User: Which surface of this bacterial HMA domain-containing protein does my antibody Fv cover?

Target: MLKSIGLEVVGGQRLTCEGCEQRVERLLKTLQGIRQVRAQARNQLIEVLYDAALVEAKAITERLGEIGYHTRVGSST

Starting Fv: VH: EVQLQQSGAELVRPGASVKLSCTASGFTFTNATMHWVKQRPEQGLEWIGRIDIVDGKTRYAPKFQDKATITADTSSNTAYLQLSSLTSEDTAVYYCTRSKINGAWILDYWGQGTTLTVSS VL: DIQMTQTTSSLSASLGDRVTISCRASQDIRGAVNWYQQKPDGTVKLLIYYASSLQSGVPSRFSGSGSGTDYSLTISNLEQEDIATYFCQQIYDDPWTFGGGTKVEIK

Structure prediction before any mutation:
């Protein structure tokens, strides 16, 4: 089952540049079940399209934590 | 309420360029991705590309890479589609549509469409 | 590019009928499919996203199903306002692509 989640970067380490965005995108794509990732430093948002049968949202947030990014589920507008 | 208001019909000659517009209201424009879609009666719908409004990054379908240029103006909440070197194959209805935060892969609101006719 | 095929270009049905519209992807797309309705006046609306999730405000007579390469949109009780052309779209990989559309008419 395909799902999407928006994660807001919180805590001390922030997305600061296009290189950081690309690093996060490449990192998350190494998880089985990740389809697409968009990381945006301007709004500190990481959006992930994933197959919930292959990966849980917790695994996504834990992978980000491994490189120092703390996240919470963001609100939509 | 979310609205995407597109510019009016265009009649242009082959070889010219045209710039179509799509003005957004009812949502925070910088939280959106704006997409353009081409429709010809016998070809159905074709995704042209998108622009992430927050940072201006674009992505195009390969077929449109050398045909289309997507831009946006955050001061007027307007996205643009410029089409160059027009031919009869560019005669179509063009839609703008958006996706939002937590729905980046979902085209949830569409403009009314703009008819472009390329005629000698 | 992933091709999306709707082999039925038009169909006619009676009011109250159950109508099923099919869409086939050229490869496994793991449910990464959306469905859109285009009314005769050109108005386009999202109906179903991620194969089976119903968009807010869409009547519950619409449903989506499928997996792998084969997906469908079902209208359980066809109404006059459902006269439209229906498009599937894959969002699995760039570039996003649409099916050719299936026009539904009342006979």

Expert: It lies across the target's strands and reaches a neighboring helix and loops. Target Leu2, Leu45 and Leu49 offer nonpolar surface among the polar Arg35, Gln36, Arg38 and Glu47, while the helix presents Glu18 and Glu21. Numbering runs sequentially along each chain, not by an antibody scheme. All structures and binding effects here are computed, not measured.

User: With that as the baseline, what do heavy Asp55Ser and light Ala32Tyr do?

Expert: Heavy Asp55 sits near the like-charged target Glu21, and light Ala32 grazes target Leu2. The variant is expected to be a much weaker binder. It has no reliable placement; tyrosine may be too bulky, but neither edit is isolated.

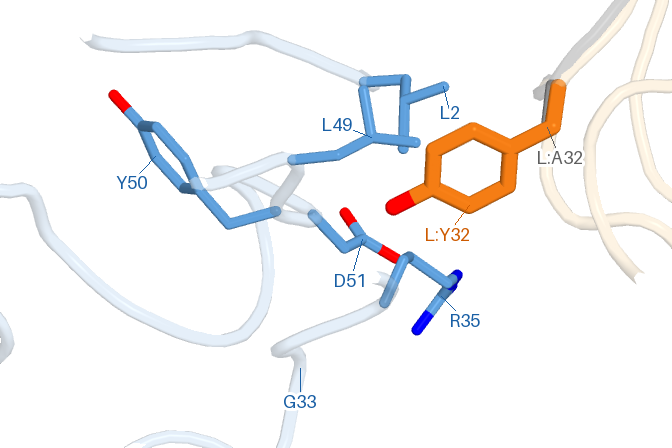
Light Ala32Tyr is overlaid on the baseline pose near target Leu2, Arg35 and Leu49, with the old side chain gray, the new orange and the target blue. Only one of the repeated predictions is pictured each time, with dashes for its possible hydrogen bonds; a bond that most other predictions lack is treated as absent in the text.

User: What about heavy Trp105Tyr?

Expert: This CDR-H3 tryptophan rests against target Ser4, Gln36, Glu47, Val48 and Leu49, hydrogen-bonding to Gln36. The edit is predicted to be very harmful. No dependable pose emerges, suggesting that a smaller ring cannot span this patch.

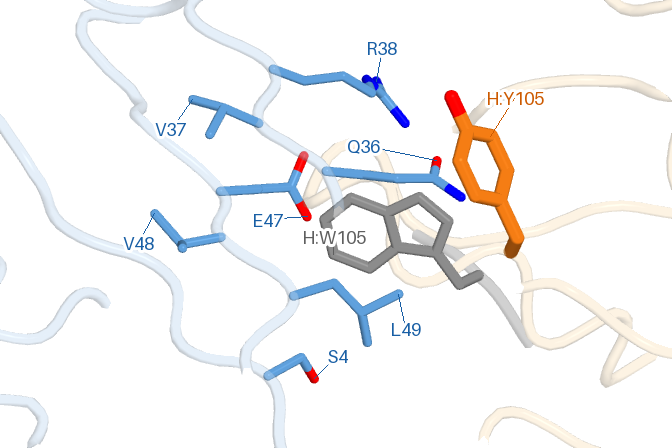
Heavy Trp105Tyr is overlaid on the baseline pose near target Gln36, Glu47 and Leu49.

User: And light Tyr50Ile?

Expert: In CDR-L2, the tyrosine covers target Leu2, Ser4 and Leu49 and hydrogen-bonds to Ser4. A weaker binder is expected. Its placement is uncertain, but isoleucine lacks both the ring and the hydroxyl, which may explain the loss.

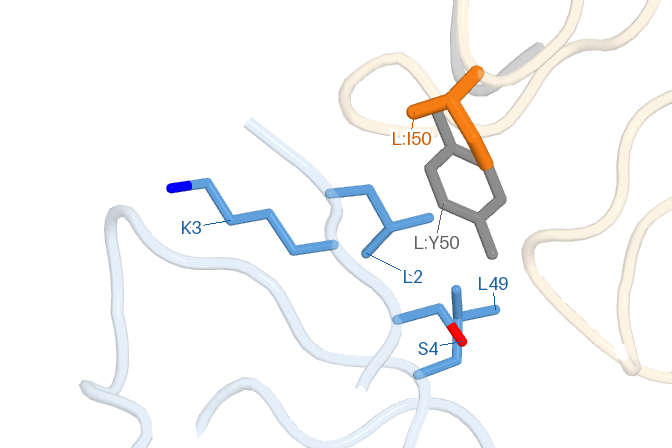
Light Tyr50Ile appears beside target Leu2, Ser4 and Leu49.

User: Light Gly31Glu with light Trp96Met?

Expert: The glycine brushes target Leu2, and the tryptophan target Gln36. Together the edits are predicted to be very harmful. The variant has no settled pose, and such faint original contacts do not explain why.

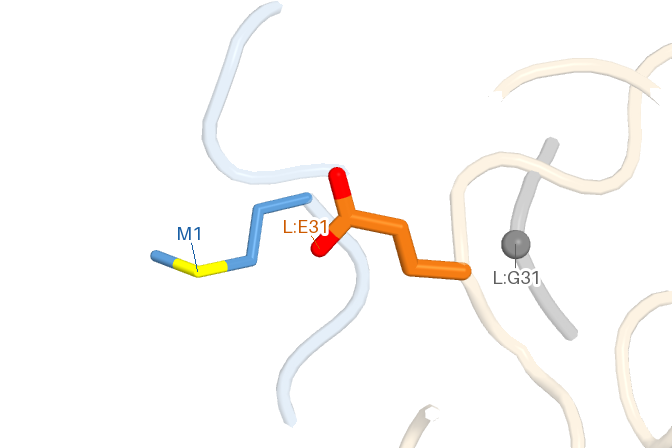
Light Gly31Glu appears with target Met1.

User: Heavy Lys100Arg with heavy Asn102Phe?

Expert: In CDR-H3, Lys100 skims target Glu47 and Thr77. Asn102 meets target Ser76 and hydrogen-bonds to the Gly6 backbone and, through its own backbone, to Glu47. This variant is expected to be a stronger binder and becomes the baseline. Phe102 keeps the Glu47 bond and lies against target Gly6, Leu45, Gly74 and Ser75, while heavy Gly103 and Ala104 gain backbone bonds to Glu47. The glycines probably leave room for a flat ring, though Arg100, marginally touching target Arg38 and Glu47, may contribute.

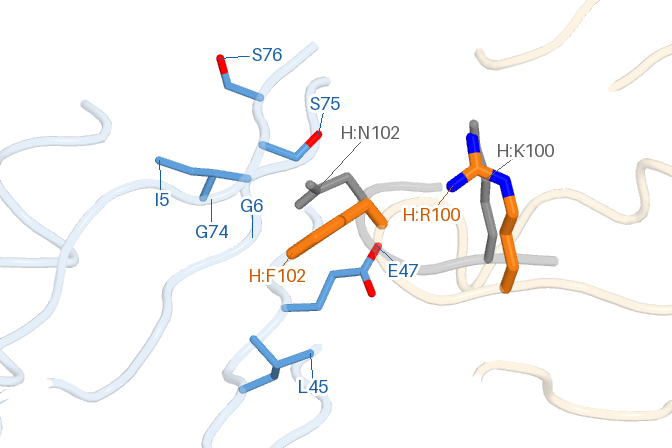
Heavy Asn102Phe and Lys100Arg appear with target Gly6, Leu45, Glu47 and Gly74.

User: Heavy Arg100Ser with light Arg30Gly?

Expert: Heavy Arg100 has only those marginal contacts; light Arg30 forms a salt bridge with target Asp51 but sits near the positive Arg35. The pair is predicted to be harmless but no gain, so the baseline stays. Both new residues make scant contact, and the backbone bonds from heavy 102–104 to target Glu47 vanish. Relief of repulsion may offset the losses.

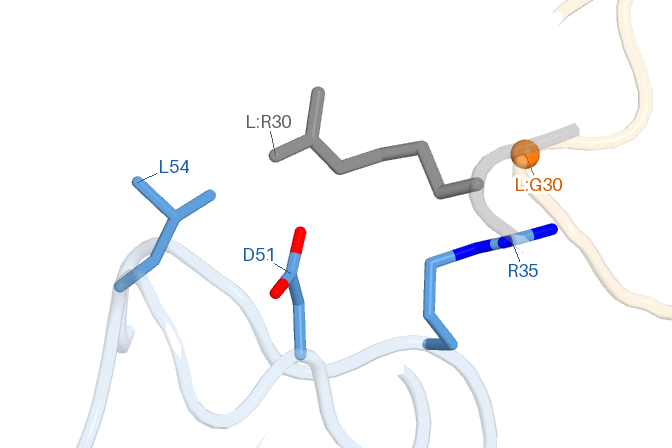
Light Arg30Gly appears beside target Arg35 and Asp51.

User: What does light Ala32Leu do?

Expert: This CDR-L1 alanine only just reaches target Leu2. The edit is predicted to be very helpful and joins the baseline. Leucine nestles against target Arg35, Gln36 and Leu49, and heavy Ile101 gains a backbone bond to target Arg38, although heavy Trp105 and Phe102 each lose a hydrogen bond. Leucine plausibly fills a gap that the earlier tyrosine may overfill.

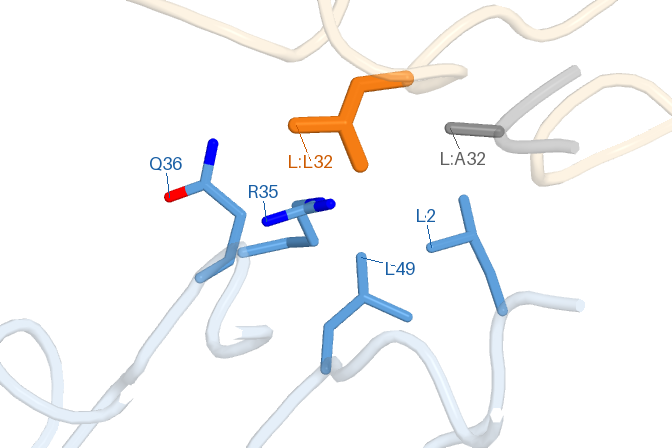
Light Ala32Leu appears among target Leu2, Arg35, Gln36 and Leu49.

User: Heavy Asp52Leu with light Arg30Tyr?

Expert: Asp52, in CDR-H2, forms a salt bridge with target Arg38, while light Arg30 leans on target Arg35. The result is expected to be a weaker binder. Tyrosine still meets Arg35 and leucine reaches target Gln40, but Arg38 loses its salt bridge and its bond to heavy Ile101, and now lies near heavy Arg50. That uncompensated charge may be the cost.

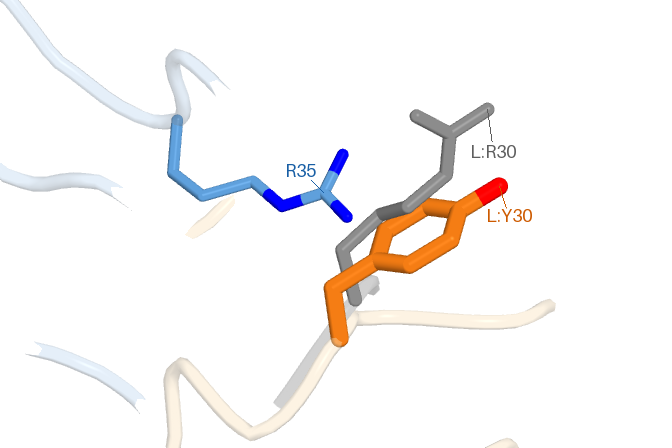
Light Arg30Tyr appears beside target Arg35.

User: Heavy Gly103Asn with light Gly31Ala?

Expert: The heavy glycine's backbone bonds to target Glu47; the light one grazes target Leu2. These edits are predicted to be harmful. Light Ala31 adds no contact, and heavy 101, 103 and 104 lose backbone bonds to the target, perhaps because CDR-H3 needs glycine's flexibility.

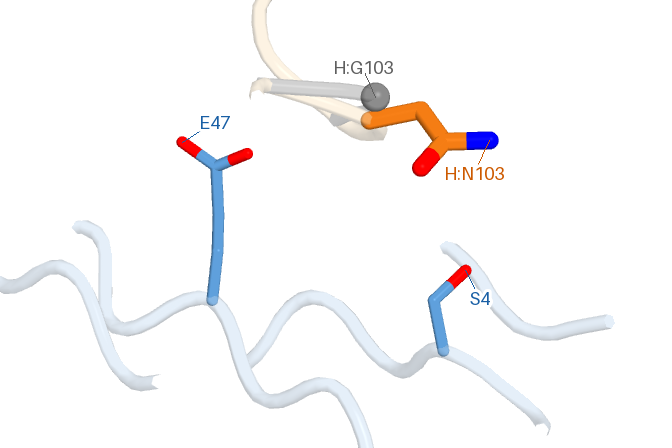
Heavy Gly103Asn appears near target Ser4 and Glu47.

User: Heavy Lys57His with light Tyr50Val?

Expert: The CDR-H2 lysine pairs with target Glu21, and the tyrosine covers target Leu2 and Leu49. A much weaker binder is expected, with no trustworthy pose. Losing either the charge or the ring could be responsible.

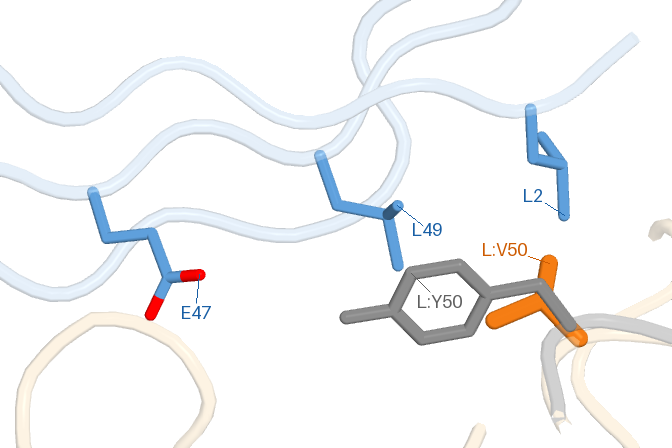
Light Tyr50Val is overlaid on the baseline pose near target Leu2, Glu47 and Leu49.

User: Heavy Lys57Asn with heavy Gly103Met?

Expert: The original residues engage target Glu21 and Glu47, respectively. Replacing them is predicted to be very harmful. The binding mode is unresolved, but a lost salt bridge and a distorted loop are both plausible causes.

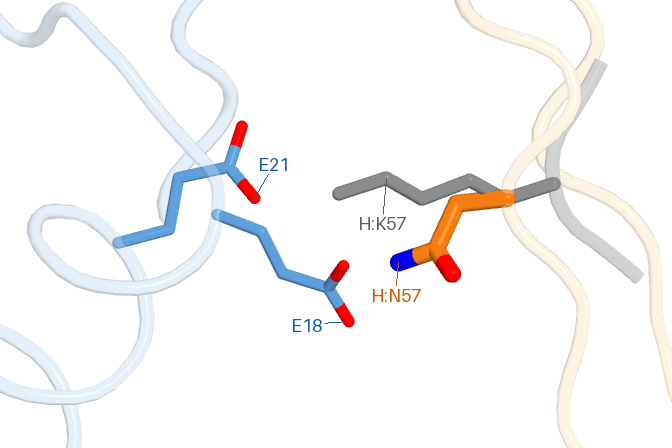
Heavy Lys57Asn appears with target Glu18 and Glu21.

User: Heavy Arg100Phe with light Leu32Ile?

Expert: The arginine skims target Arg38, Ser76 and Thr77; the leucine fits against Arg35, Gln36 and Leu49. This variant is expected to be a far weaker binder. Phenylalanine hardly reaches target Glu47, isoleucine loses Gln36, and CDR-H3 backbone bonds rearrange. Branching near the backbone may suit light 32 poorly, though either edit could be at fault.

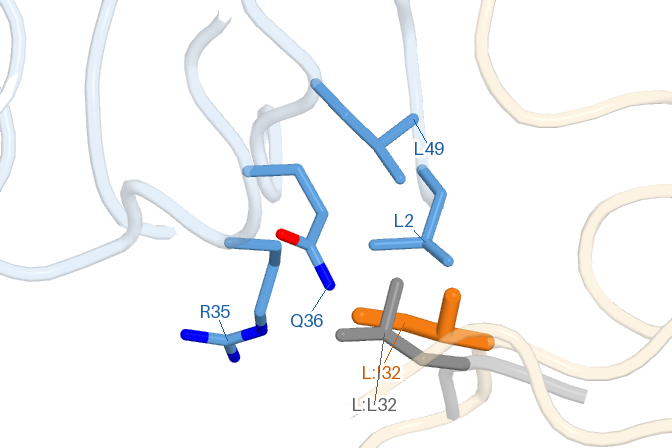
Light Leu32Ile appears among target Arg35, Gln36 and Leu49.

User: Heavy Phe102Asp with light Ile91Pro?

Expert: The phenylalanine contacts target Gly6, Leu45, Glu47 and Gly74 through Ser76, while the CDR-L3 isoleucine's backbone bonds to target Gln36. The combination is predicted to be very harmful. No convincing pose remains, possibly because aspartate removes the ring and brings negative charge toward Glu47.

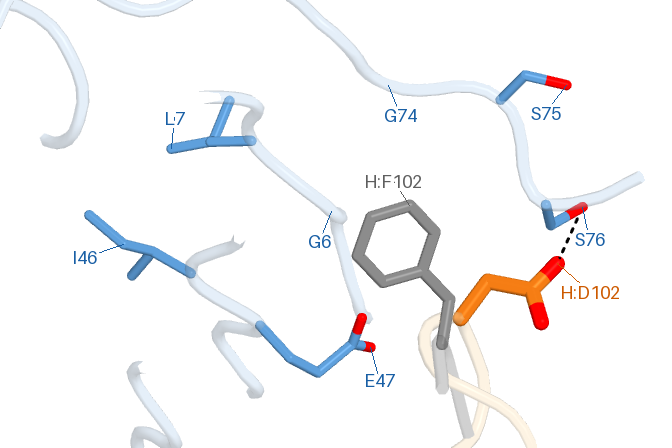
Heavy Phe102Asp appears near target Gly6, Glu47 and Ser76.

User: Heavy Val54Tyr with heavy Ile101Phe?

Expert: Val54 touches target Arg42 and bonds to it through the backbone; Ile101 touches target Leu45 and bonds likewise to Arg38. The variant is expected to be a much weaker binder. Tyrosine meets target Arg42 and Asn43, and phenylalanine meets Arg38, Gln40 and Leu45, but both bonds disappear. The rings may push the backbones out of reach.

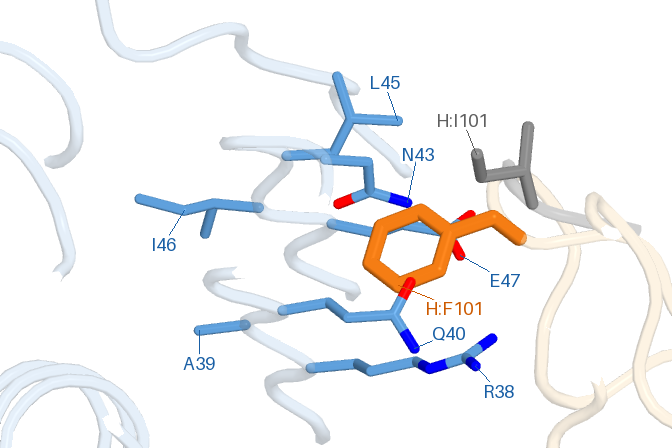
Heavy Ile101Phe appears among target Arg38, Gln40 and Leu45.

User: Heavy Ile101Lys with heavy Trp105Gln?

Expert: The isoleucine engages target Arg38 and Leu45, and the tryptophan spans Gln36 through Arg38, Glu47 and Leu49. These edits are predicted to be very harmful. The Fv cannot be placed reliably, probably because flexible polar side chains replace its central nonpolar surface.

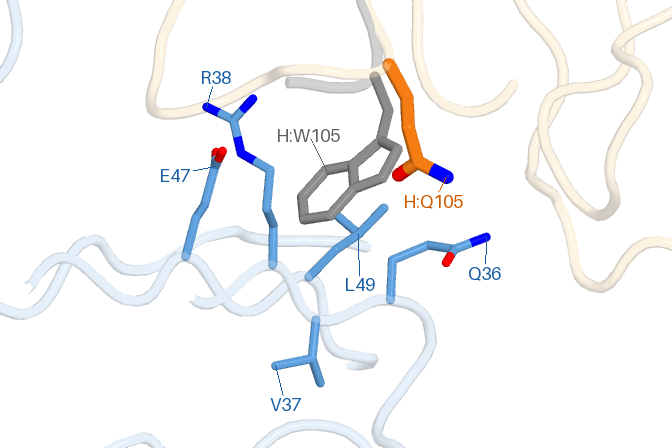
Heavy Trp105Gln is overlaid on the baseline pose near target Gln36, Arg38 and Leu49.

User: What about light Gln55Glu?

Expert: This CDR-L2 glutamine has no consistent target contact. The edit is predicted to be harmful. Glutamate has none either, so contacts leave the result unexplained.

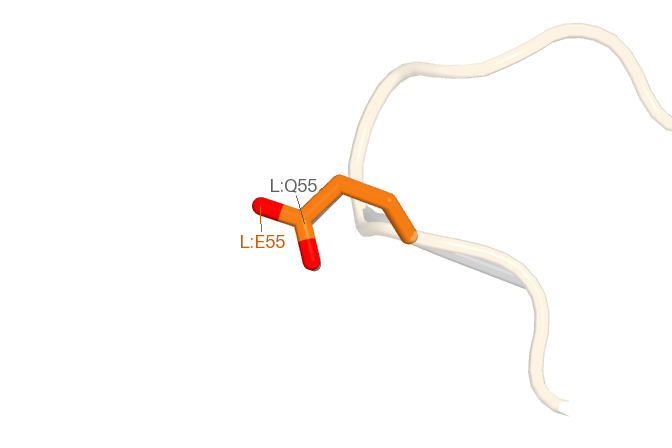
Light Gln55Glu appears with no target residue close enough to draw.

User: And light Ile91Pro alone?

Expert: The isoleucine's backbone bonds to target Gln36. A weaker binder is expected. Proline keeps the bond, so the cause is unclear, but the milder loss suggests that heavy Phe102Asp adds its own harm in the earlier pair.

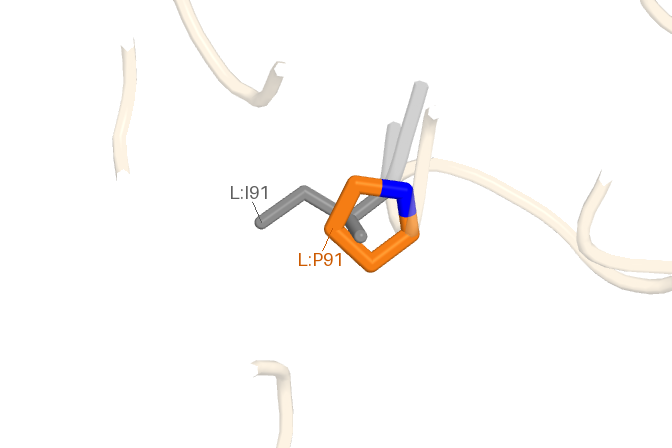
Light Ile91Pro appears without any nearby target residue.

User: Heavy Asp55Asn with heavy Ile106Arg?

Expert: Asp55, in CDR-H2, touches target Arg42 and sits near the negative Glu21; Ile106, in CDR-H3, makes no lasting contact. The variant is expected to be a stronger binder and becomes the baseline. Neither new residue steadily touches the target. Heavy Lys57 gains a salt bridge to target Glu18, while heavy Thr33 and Asp52 lose their bonds to target Arg38. Removing a negative charge near the acidic helix may help, but the edits cannot be separated.

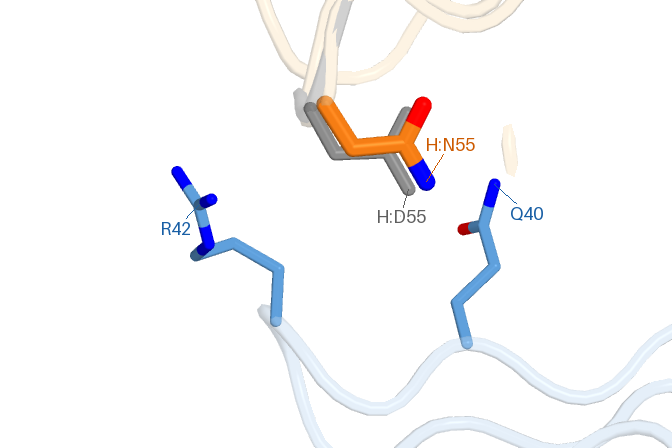
Heavy Asp55Asn appears near target Gln40 and Arg42.

User: Which design comes out best overall?

Expert: It is this one: VH: EVQLQQSGAELVRPGASVKLSCTASGFTFTNATMHWVKQRPEQGLEWIGRIDIVNGKTRYAPKFQDKATITADTSSNTAYLQLSSLTSEDTAVYYCTRSRIFGAWRLDYWGQGTTLTVSS VL: DIQMTQTTSSLSASLGDRVTISCRASQDIRGLVNWYQQKPDGTVKLLIYYASSLQSGVPSRFSGSGSGTDYSLTISNLEQEDIATYFCQQIYDDPWTFGGGTKVEIK

It carries heavy Asp55Asn, Lys100Arg, Asn102Phe and Ile106Arg, plus light Ala32Leu. Its interface is confidently modelled, and it is expected to be a much stronger binder than the start.

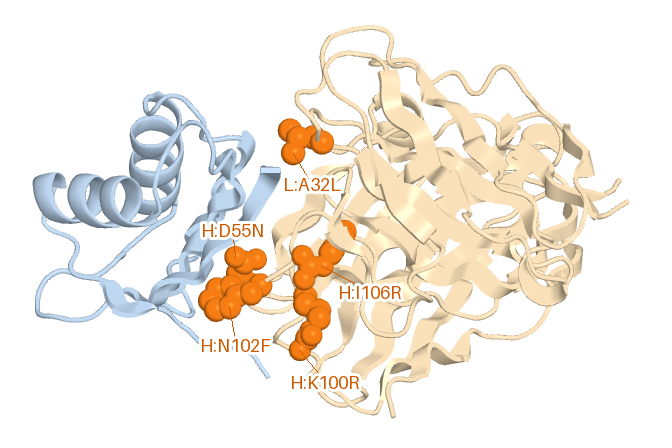
The whole complex shows the target in pale blue and the binder in pale orange, with changed side chains as orange spheres.

User: What does this target want from a binder?

Expert: The predictions favor nonpolar side chains fitted across the strands: heavy Trp105 over target Gln36, Glu47 and Leu49, light Tyr50 over Leu2 and Leu49, and light Leu32 against Arg35, Gln36 and Leu49. Single edits support each.

Paired edits, less decisively, favor an aromatic at heavy 102, isoleucine at heavy 101 and glycine at heavy 103, with that loop's backbone bonding to target Arg38 and Glu47. Near the acidic helix, they favor a positive heavy 57 and a neutral heavy 55.

The predictions argue against shrinking the aromatic anchors, putting charges at heavy 101 or 102, and adding bulk at the expense of backbone hydrogen bonds.